The starting design was a helical minibinder of 90 residues, modelled against a non-specific lipid-transfer protein from Abrus precatorius.

Target sequence: MVKMMNVFVAVMTLWLMLSTFSTSQTDEITCDEAIPLFKPCKEYLVGSAEISPQCCEGANTVYKRASTTQNRRELCSCLKNAASKYGVKPDKAKQLPKLCKIDLPVPVDPSIDCNSVA

Starting binder: SLRRIMRRVRRLNRLVRRLVRRNPRKYRGDAGKFRRTFRKLVRILRAGLSRENVQRAKNLLEYIEYLVDPKDEGAEEILEEIEEIFEELN

The predicted pose of the binder on its target:
């Protein structure tokens, strides 16, 4: 009974520790997540509509998850391509962080120099 | 149902692979993005159709749509399949 309890506890503990290791850690955002989060911003960014709460919610999600310089530079490249593809207006892109009251770490701007992103 | 959704996702993956094969230089840089996105999509759907997982699946489908040039031969069938999956997820 006691020996079997110790082995069972050890196996359960190891299994729990392996599970927690696999569930952590990097919650960095990728382009396949970031580009759809900015979809509600598209009409604002191309100059067709006012900014929406859904746009600001998506932008804030990107702000919170773009945690490293390398992540922000990778996102800059793909968001610049998306902005160019959709015809995002640079003046609208520059106003977005102010309108949403966030410090957006990665601009959505077809004219950005991604090497300058911190 | 989840079974029907997964059948459509597998069909979508086959259509996308055909598109990439027919246009290899255009999609060379995106082939890995397609594979990773489908892997995430399958993982999320298999975890269950919670409201959060449905929304995440819809976002991944939008990313697939973003990667596909709608003017390419076969793209219309891909976009139609994405719409069918959207309807199944609602």

The binder sat on the target mainly through its third helix. Along that helix, Asn59 lay against the target's Pro36, Leu60 met the target's Asp32, and Glu62 formed a salt bridge with the target's Lys39. Two binder tyrosines covered more ground: Tyr63 rested on the target's Cys31, Asp32 and Ile35, and Tyr66 on its Ile35, Ala82, Lys85 and Tyr86. From the second helix, the binder's Lys40 reached the target's Thr30 and Asp32.

All structures and binding effects described here came from computational prediction, and none was measured in a laboratory. Each mutant was made from the template, meaning the best binder up to that point.

## Mutant 1: positions 62 and 68

This mutant had aspartate in place of Glu62, the partner of the target's Lys39, and leucine in place of Val68, which grazed the target's Lys85. The pair was predicted to strengthen binding and entered the template. Asp62 kept the salt bridge and also met the target's Pro36, while Leu68 stayed marginal. The shorter acid may have fitted more snugly, though neither mutation was tried alone.

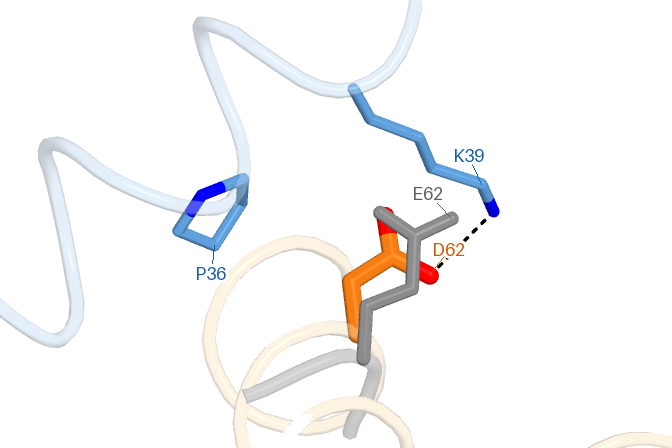
Aspartate (orange) in place of Glu62 (gray), with the target's Pro36 and Lys39 (blue). These views use one predicted model apiece and draw its polar contacts as dashes; some don't hold up in repeat predictions, and the text doesn't count them.

## Mutant 2: positions 40, 59 and 60

Asparagine went in place of Lys40, isoleucine in place of Asn59 and tyrosine in place of Leu60. The lysine had hydrogen-bonded to the target's Thr30 and paired with its Asp32; the others had touched its Pro36 and Asp32, respectively. Binding was predicted to weaken greatly, and the binder could not be placed reliably. Losing the salt bridge was one plausible cause.

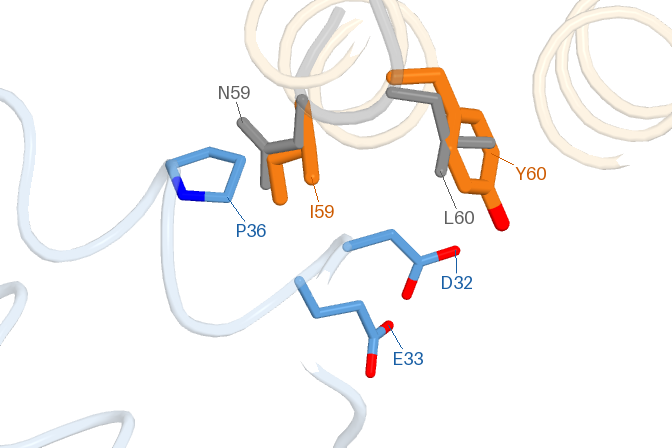
Isoleucine in place of Asn59 and tyrosine in place of Leu60, near the target's Asp32, Glu33 and Pro36.

## Mutant 3: positions 40 and 59

Tyrosine in place of Lys40 and arginine in place of Asn59 changed residues that had met the target's Thr30, Asp32 and Pro36. They were predicted to weaken binding sharply, leaving no trustworthy arrangement. A positive charge at 59 apparently could not make up for the one removed at 40.

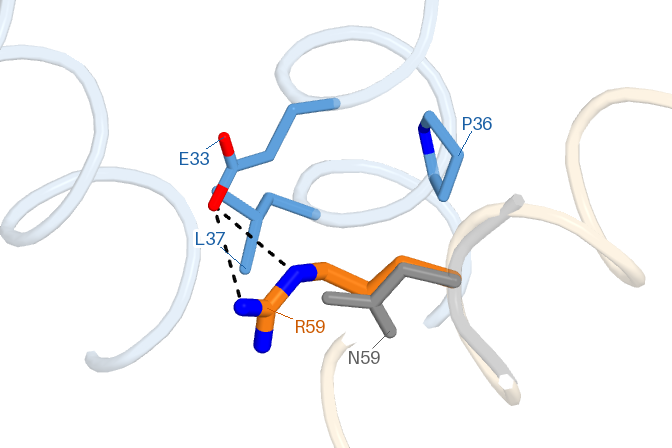
Arginine in place of Asn59, with the target's Glu33, Pro36 and Leu37.

## Mutant 4: positions 62 and 63

Glutamate returned in place of Asp62, beside the target's Pro36 and Lys39, with leucine in place of Tyr63, which had covered the target's Cys31, Asp32, Ile35 and Pro36. The prediction was for much weaker binding, with an uncertain position on the target. Since the starting design had accommodated glutamate, suspicion fell mainly on losing the broad aromatic ring.

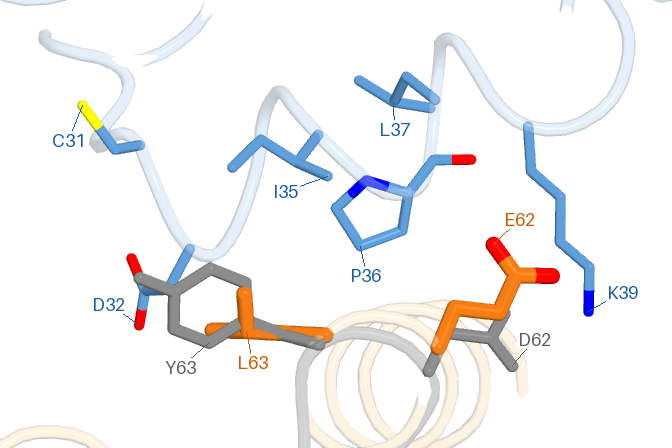
Leucine in place of Tyr63 and glutamate in place of Asp62, with target residues including Asp32, Ile35, Pro36 and Lys39.

## Mutant 5: positions 66 and 67

Tryptophan stood in place of both Tyr66 and Leu67. The tyrosine had nestled among the target's Ile35, Ala82, Lys85 and Tyr86, whereas the leucine only brushed that lysine. These mutations were predicted to weaken binding severely. No dependable complex emerged, perhaps because two bulky rings crowded the site.

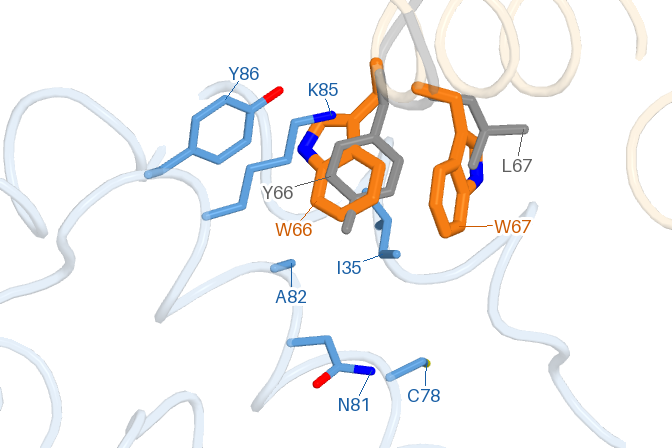
Tryptophans in place of Tyr66 and Leu67, overlaid on the template's pose near the target's Ile35, Ala82, Lys85 and Tyr86.

## Mutant 6: positions 9 and 66

Isoleucine in place of Val9, which had no regular target contact, accompanied phenylalanine in place of Tyr66, in its niche by the target's Ile35 and Tyr86. Predicted binding weakened, and the binder's placement was unclear. Phenylalanine lacks only tyrosine's hydroxyl, so that group may have mattered, although the other mutation could have contributed.

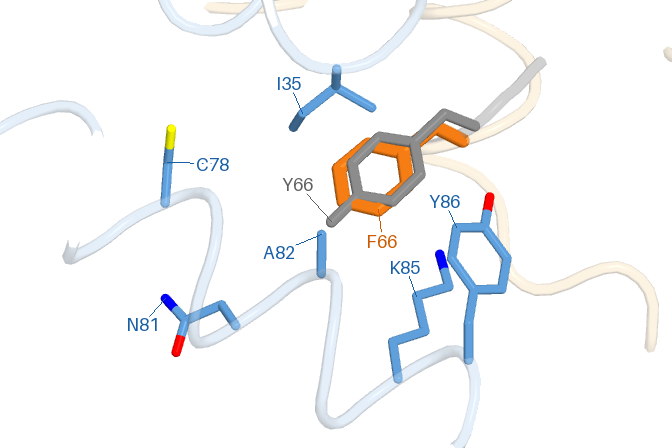
Phenylalanine in place of Tyr66, with target residues including Ile35, Ala82, Lys85 and Tyr86.

## Mutant 7: positions 15, 41 and 66

Phenylalanine again went in place of Tyr66 in that niche, now with lysine in place of Leu15 and isoleucine in place of Leu41, both off the interface. This combination was predicted to weaken binding. Phe66 kept the same neighbors and the backbone hydrogen bond to the target's Lys85, so the contacts did not explain the loss. Two setbacks sharing phenylalanine nonetheless hinted at a preference for tyrosine.

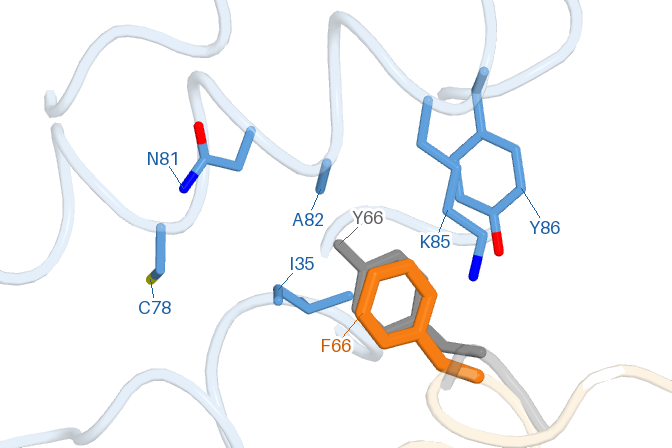
Phenylalanine in place of Tyr66, among the target's Ile35, Cys78, Asn81, Ala82, Lys85 and Tyr86.

## Mutant 8: positions 59, 67 and 68

The mutations were tyrosine in place of Asn59, which had lain on the target's Pro36, and alanine in place of Leu67 and tyrosine in place of Leu68, both at the fringe of its Lys85. Together they were predicted to weaken binding markedly. With no reliable pose to inspect, crowding at 59 remained only a guess.

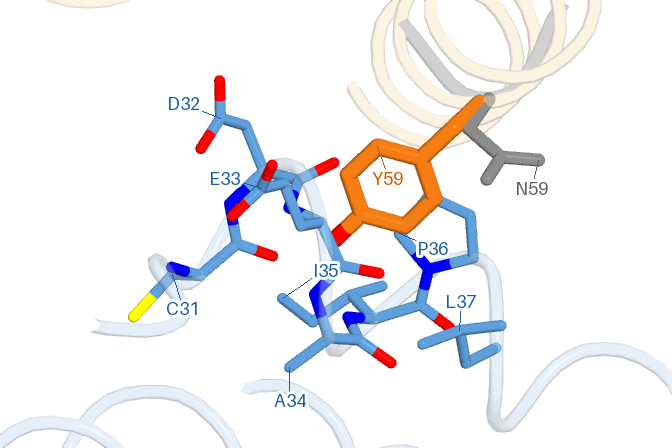
Tyrosine in place of Asn59, superimposed on the template's pose beside target residues Cys31 through Leu37.

## Mutant 9: positions 56 and 62

Glutamate went in place of Arg56, which had sat near the target's like-charged Arg65, and tryptophan in place of Asp62, which had met its Pro36 and Lys39. Binding was expected to weaken greatly, and the docking was uncertain. Any relief of repulsion was probably outweighed by exchanging a small, salt-bridging acid for a large neutral ring.

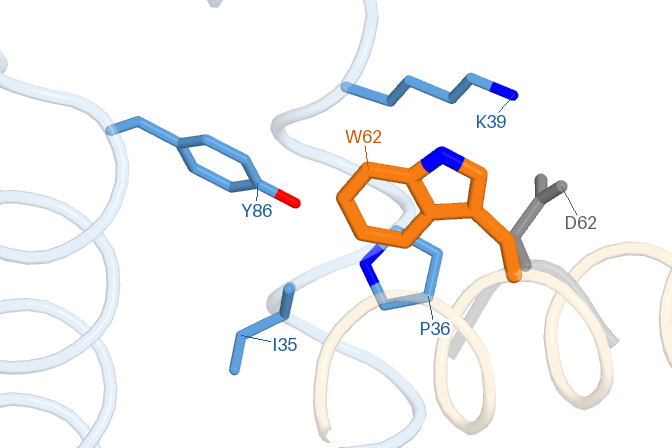
Tryptophan in place of Asp62, with the target's Ile35, Pro36, Lys39 and Tyr86.

## Mutant 10: positions 35 and 46

The binder's second helix received proline in place of Arg35 and glutamate in place of Arg46, neither of which had steadily touched the target. They were predicted to strengthen binding, and both were carried forward. The new residues made no lasting contacts either, so any explanation was indirect, perhaps altered helix shape or reduced positive charge.

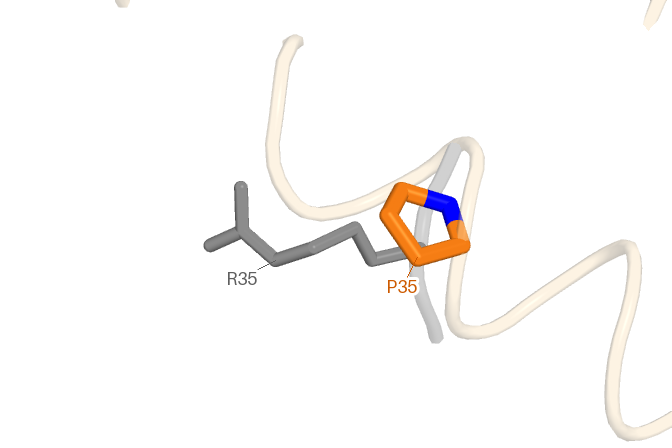
Proline in place of the binder's Arg35, with no target residue close enough to draw.

## Mutant 11: positions 44 and 60

Valine in place of Ile44 shortened a residue off the interface, and alanine in place of Leu60 trimmed one that now only skimmed the target's Asp32. The pair was predicted to weaken binding. Neither new residue held a target contact, and the smaller side chains may also have loosened the binder's own packing.

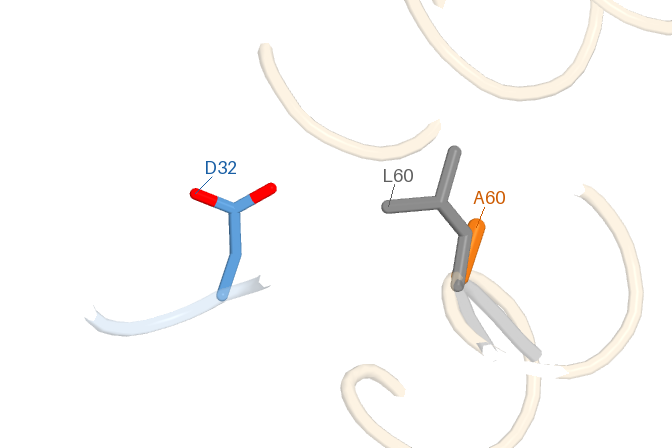
Alanine in place of Leu60, with the target's Asp32.

## Mutant 12: positions 60 and 63

Histidine went in place of both Leu60, at the edge of the target's Asp32, and Tyr63, which had spanned its Asp32, Ile35 and Pro36. Computed binding weakened steeply, and no convincing pose remained. The smaller, more polar ring at 63 probably covered this partly nonpolar patch less well.

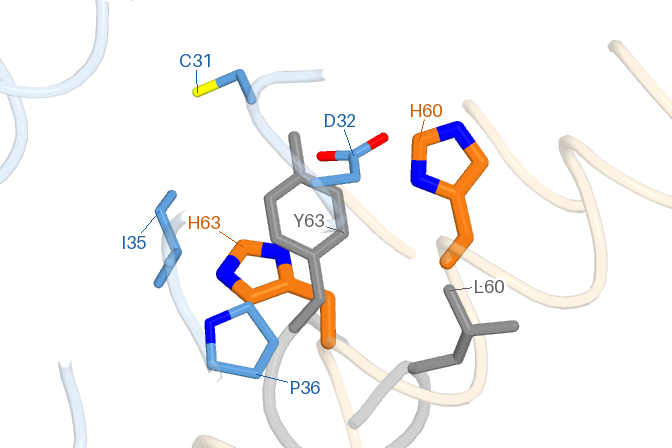
Histidines in place of Leu60 and Tyr63, with the target's Cys31, Asp32, Ile35 and Pro36.

## Mutant 13: positions 44, 60 and 71

Valine in place of Ile44 and alanine in place of Leu60 reappeared, with proline in place of Lys71 in a binder loop. Only Leu60 had touched the target, lightly, at Asp32. The trio was predicted to strengthen binding and became the template.

None of the new residues made steady contact, but the binder's Asp69 gained a backbone hydrogen bond to the target's Lys85, plus a hydrogen bond and packing with its Tyr86. Only Pro71 distinguished this design from mutant 11, so it earned the credit. Proline restricts backbone motion and may have held the loop where Asp69 could engage.

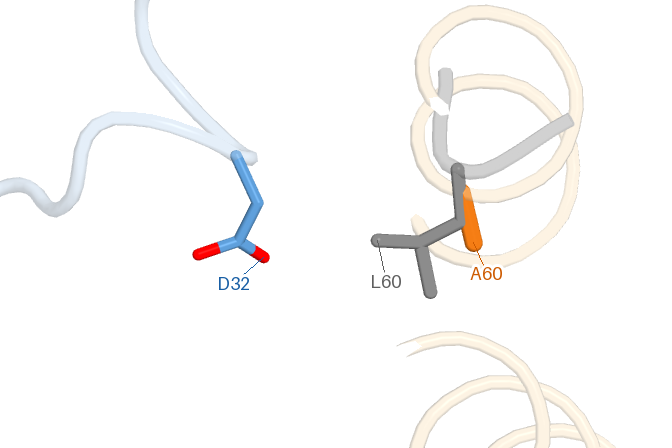
Alanine in place of Leu60, shown beside the target's Asp32.

## Mutant 14: positions 59, 63 and 67

Methionine stood in place of both Asn59 and Tyr63, which together had covered the target's Asp32, Ile35 and Pro36, with glutamate in place of Leu67, which had grazed its Lys85. Binding was predicted to weaken substantially. Those contacts survived and Met59 also reached the target's Glu33, but the binder's Lys40 lost its salt bridge to the target's Asp32. That loss, or a flexible chain replacing a flat ring, could have been responsible.

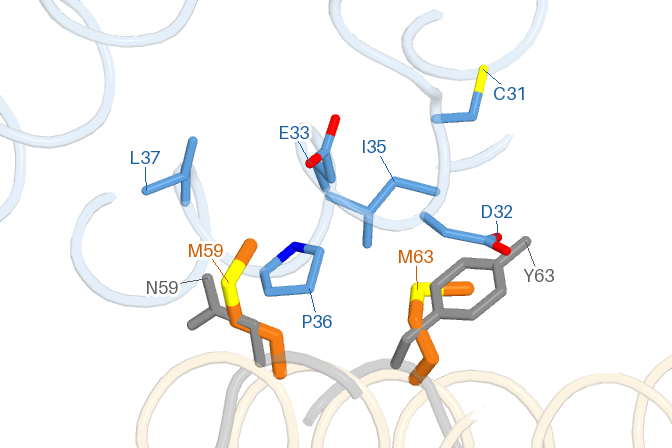
Methionines in place of Asn59 and Tyr63, with target residues including Asp32, Glu33, Ile35 and Pro36.

## Mutant 15: positions 13 and 79

Aspartate in place of Asn13 and glutamate in place of Leu79 altered the binder's first and fourth helices, at sites without stable target contact. Predicted binding strengthened, and both joined the template. They remained off the interface, so contacts offered no explanation. As in mutant 10, the binder became less positive, which might have helped.

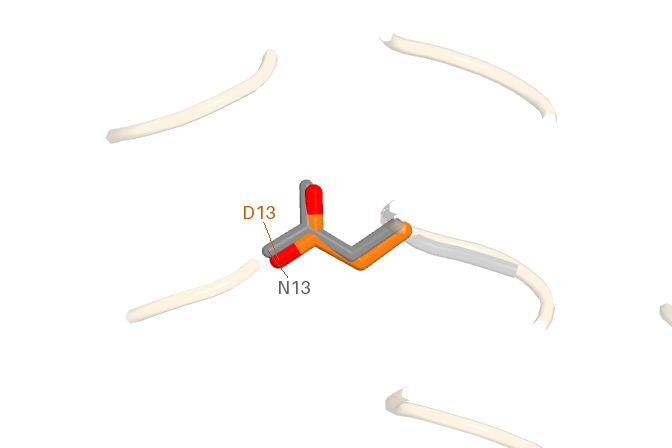
Aspartate in place of Asn13, with no target residue near enough to show.

## Mutant 16: positions 59 and 62

Lysine went in place of Asn59 and methionine in place of Asp62. Both old residues had leaned on the target's Pro36, and the aspartate had paired with its Lys39. The mutations were predicted to weaken binding greatly, leaving the complex ill defined. Removing the acid while adding a positive charge plausibly made this surface a poor match for the target's lysine.

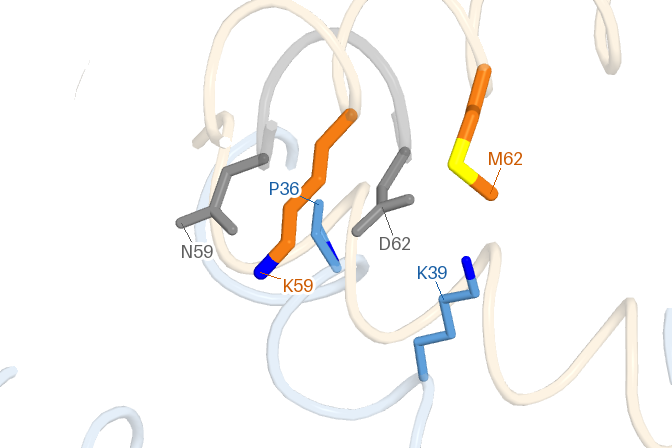
Methionine in place of Asp62 and lysine in place of Asn59, laid onto the template's pose by the target's Pro36 and Lys39.

## Mutant 17: positions 59 and 66

Aspartate in place of Asn59, on the target's Pro36, came with histidine in place of Tyr66, among its Ile35, Ala82, Lys85 and Tyr86. Far weaker binding was predicted. Asp59 kept its contact. His66 gained a hydrogen bond to the target's Tyr86 and kept the backbone bond to its Lys85, but stopped packing against that lysine, and the binder's Tyr63 slipped off the target's Pro36. The added hydrogen bond apparently did not repay the lost packing.

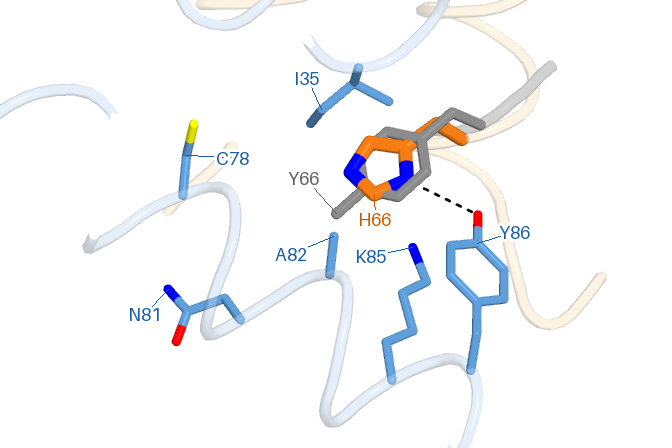
Histidine in place of Tyr66, with target residues including Ile35, Ala82, Lys85 and Tyr86.

## The resulting design

Mutant 15 was the best overall and was predicted to bind far more strongly than the starting design. It carried Asp13, Pro35, Val44, Glu46, Ala60, Asp62, Leu68, Pro71 and Glu79.

Final binder: SLRRIMRRVRRLDRLVRRLVRRNPRKYRGDAGKFPRTFRKLVRVLEAGLSRENVQRAKNALDYIEYLLDPPDEGAEEIEEEIEEIFEELN

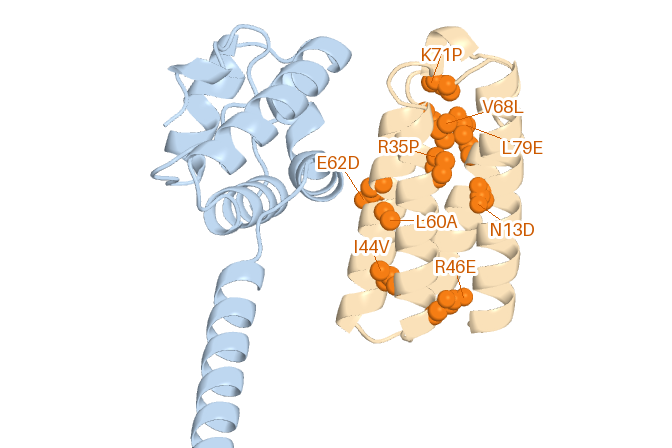
The final complex, with the target pale blue, the binder pale orange and side chains that differ from the start as orange spheres.

## What the target favored

The predictions favored tyrosines at binder positions 63 and 66, the first across the target's Asp32, Ile35 and Pro36, the second among its Ile35, Ala82, Lys85 and Tyr86. Complementary charges flanked them: the binder's Lys40 paired with the target's Asp32, and the binder's Asp62 and Glu65 with the target's Lys39. A small, neutral asparagine at 59 rested on the target's Pro36, and proline at 71 appeared to help the binder's Asp69 reach the target's Lys85 and Tyr86.

The predictions disfavored every mutant that replaced either tyrosine, changed Asn59, or removed the charge at 40 or 62, although each such mutation came with others. Gains came with that core chemistry preserved, in mutants that shortened the acid at 62, put proline in the loop, or lowered the net positive charge away from the interface.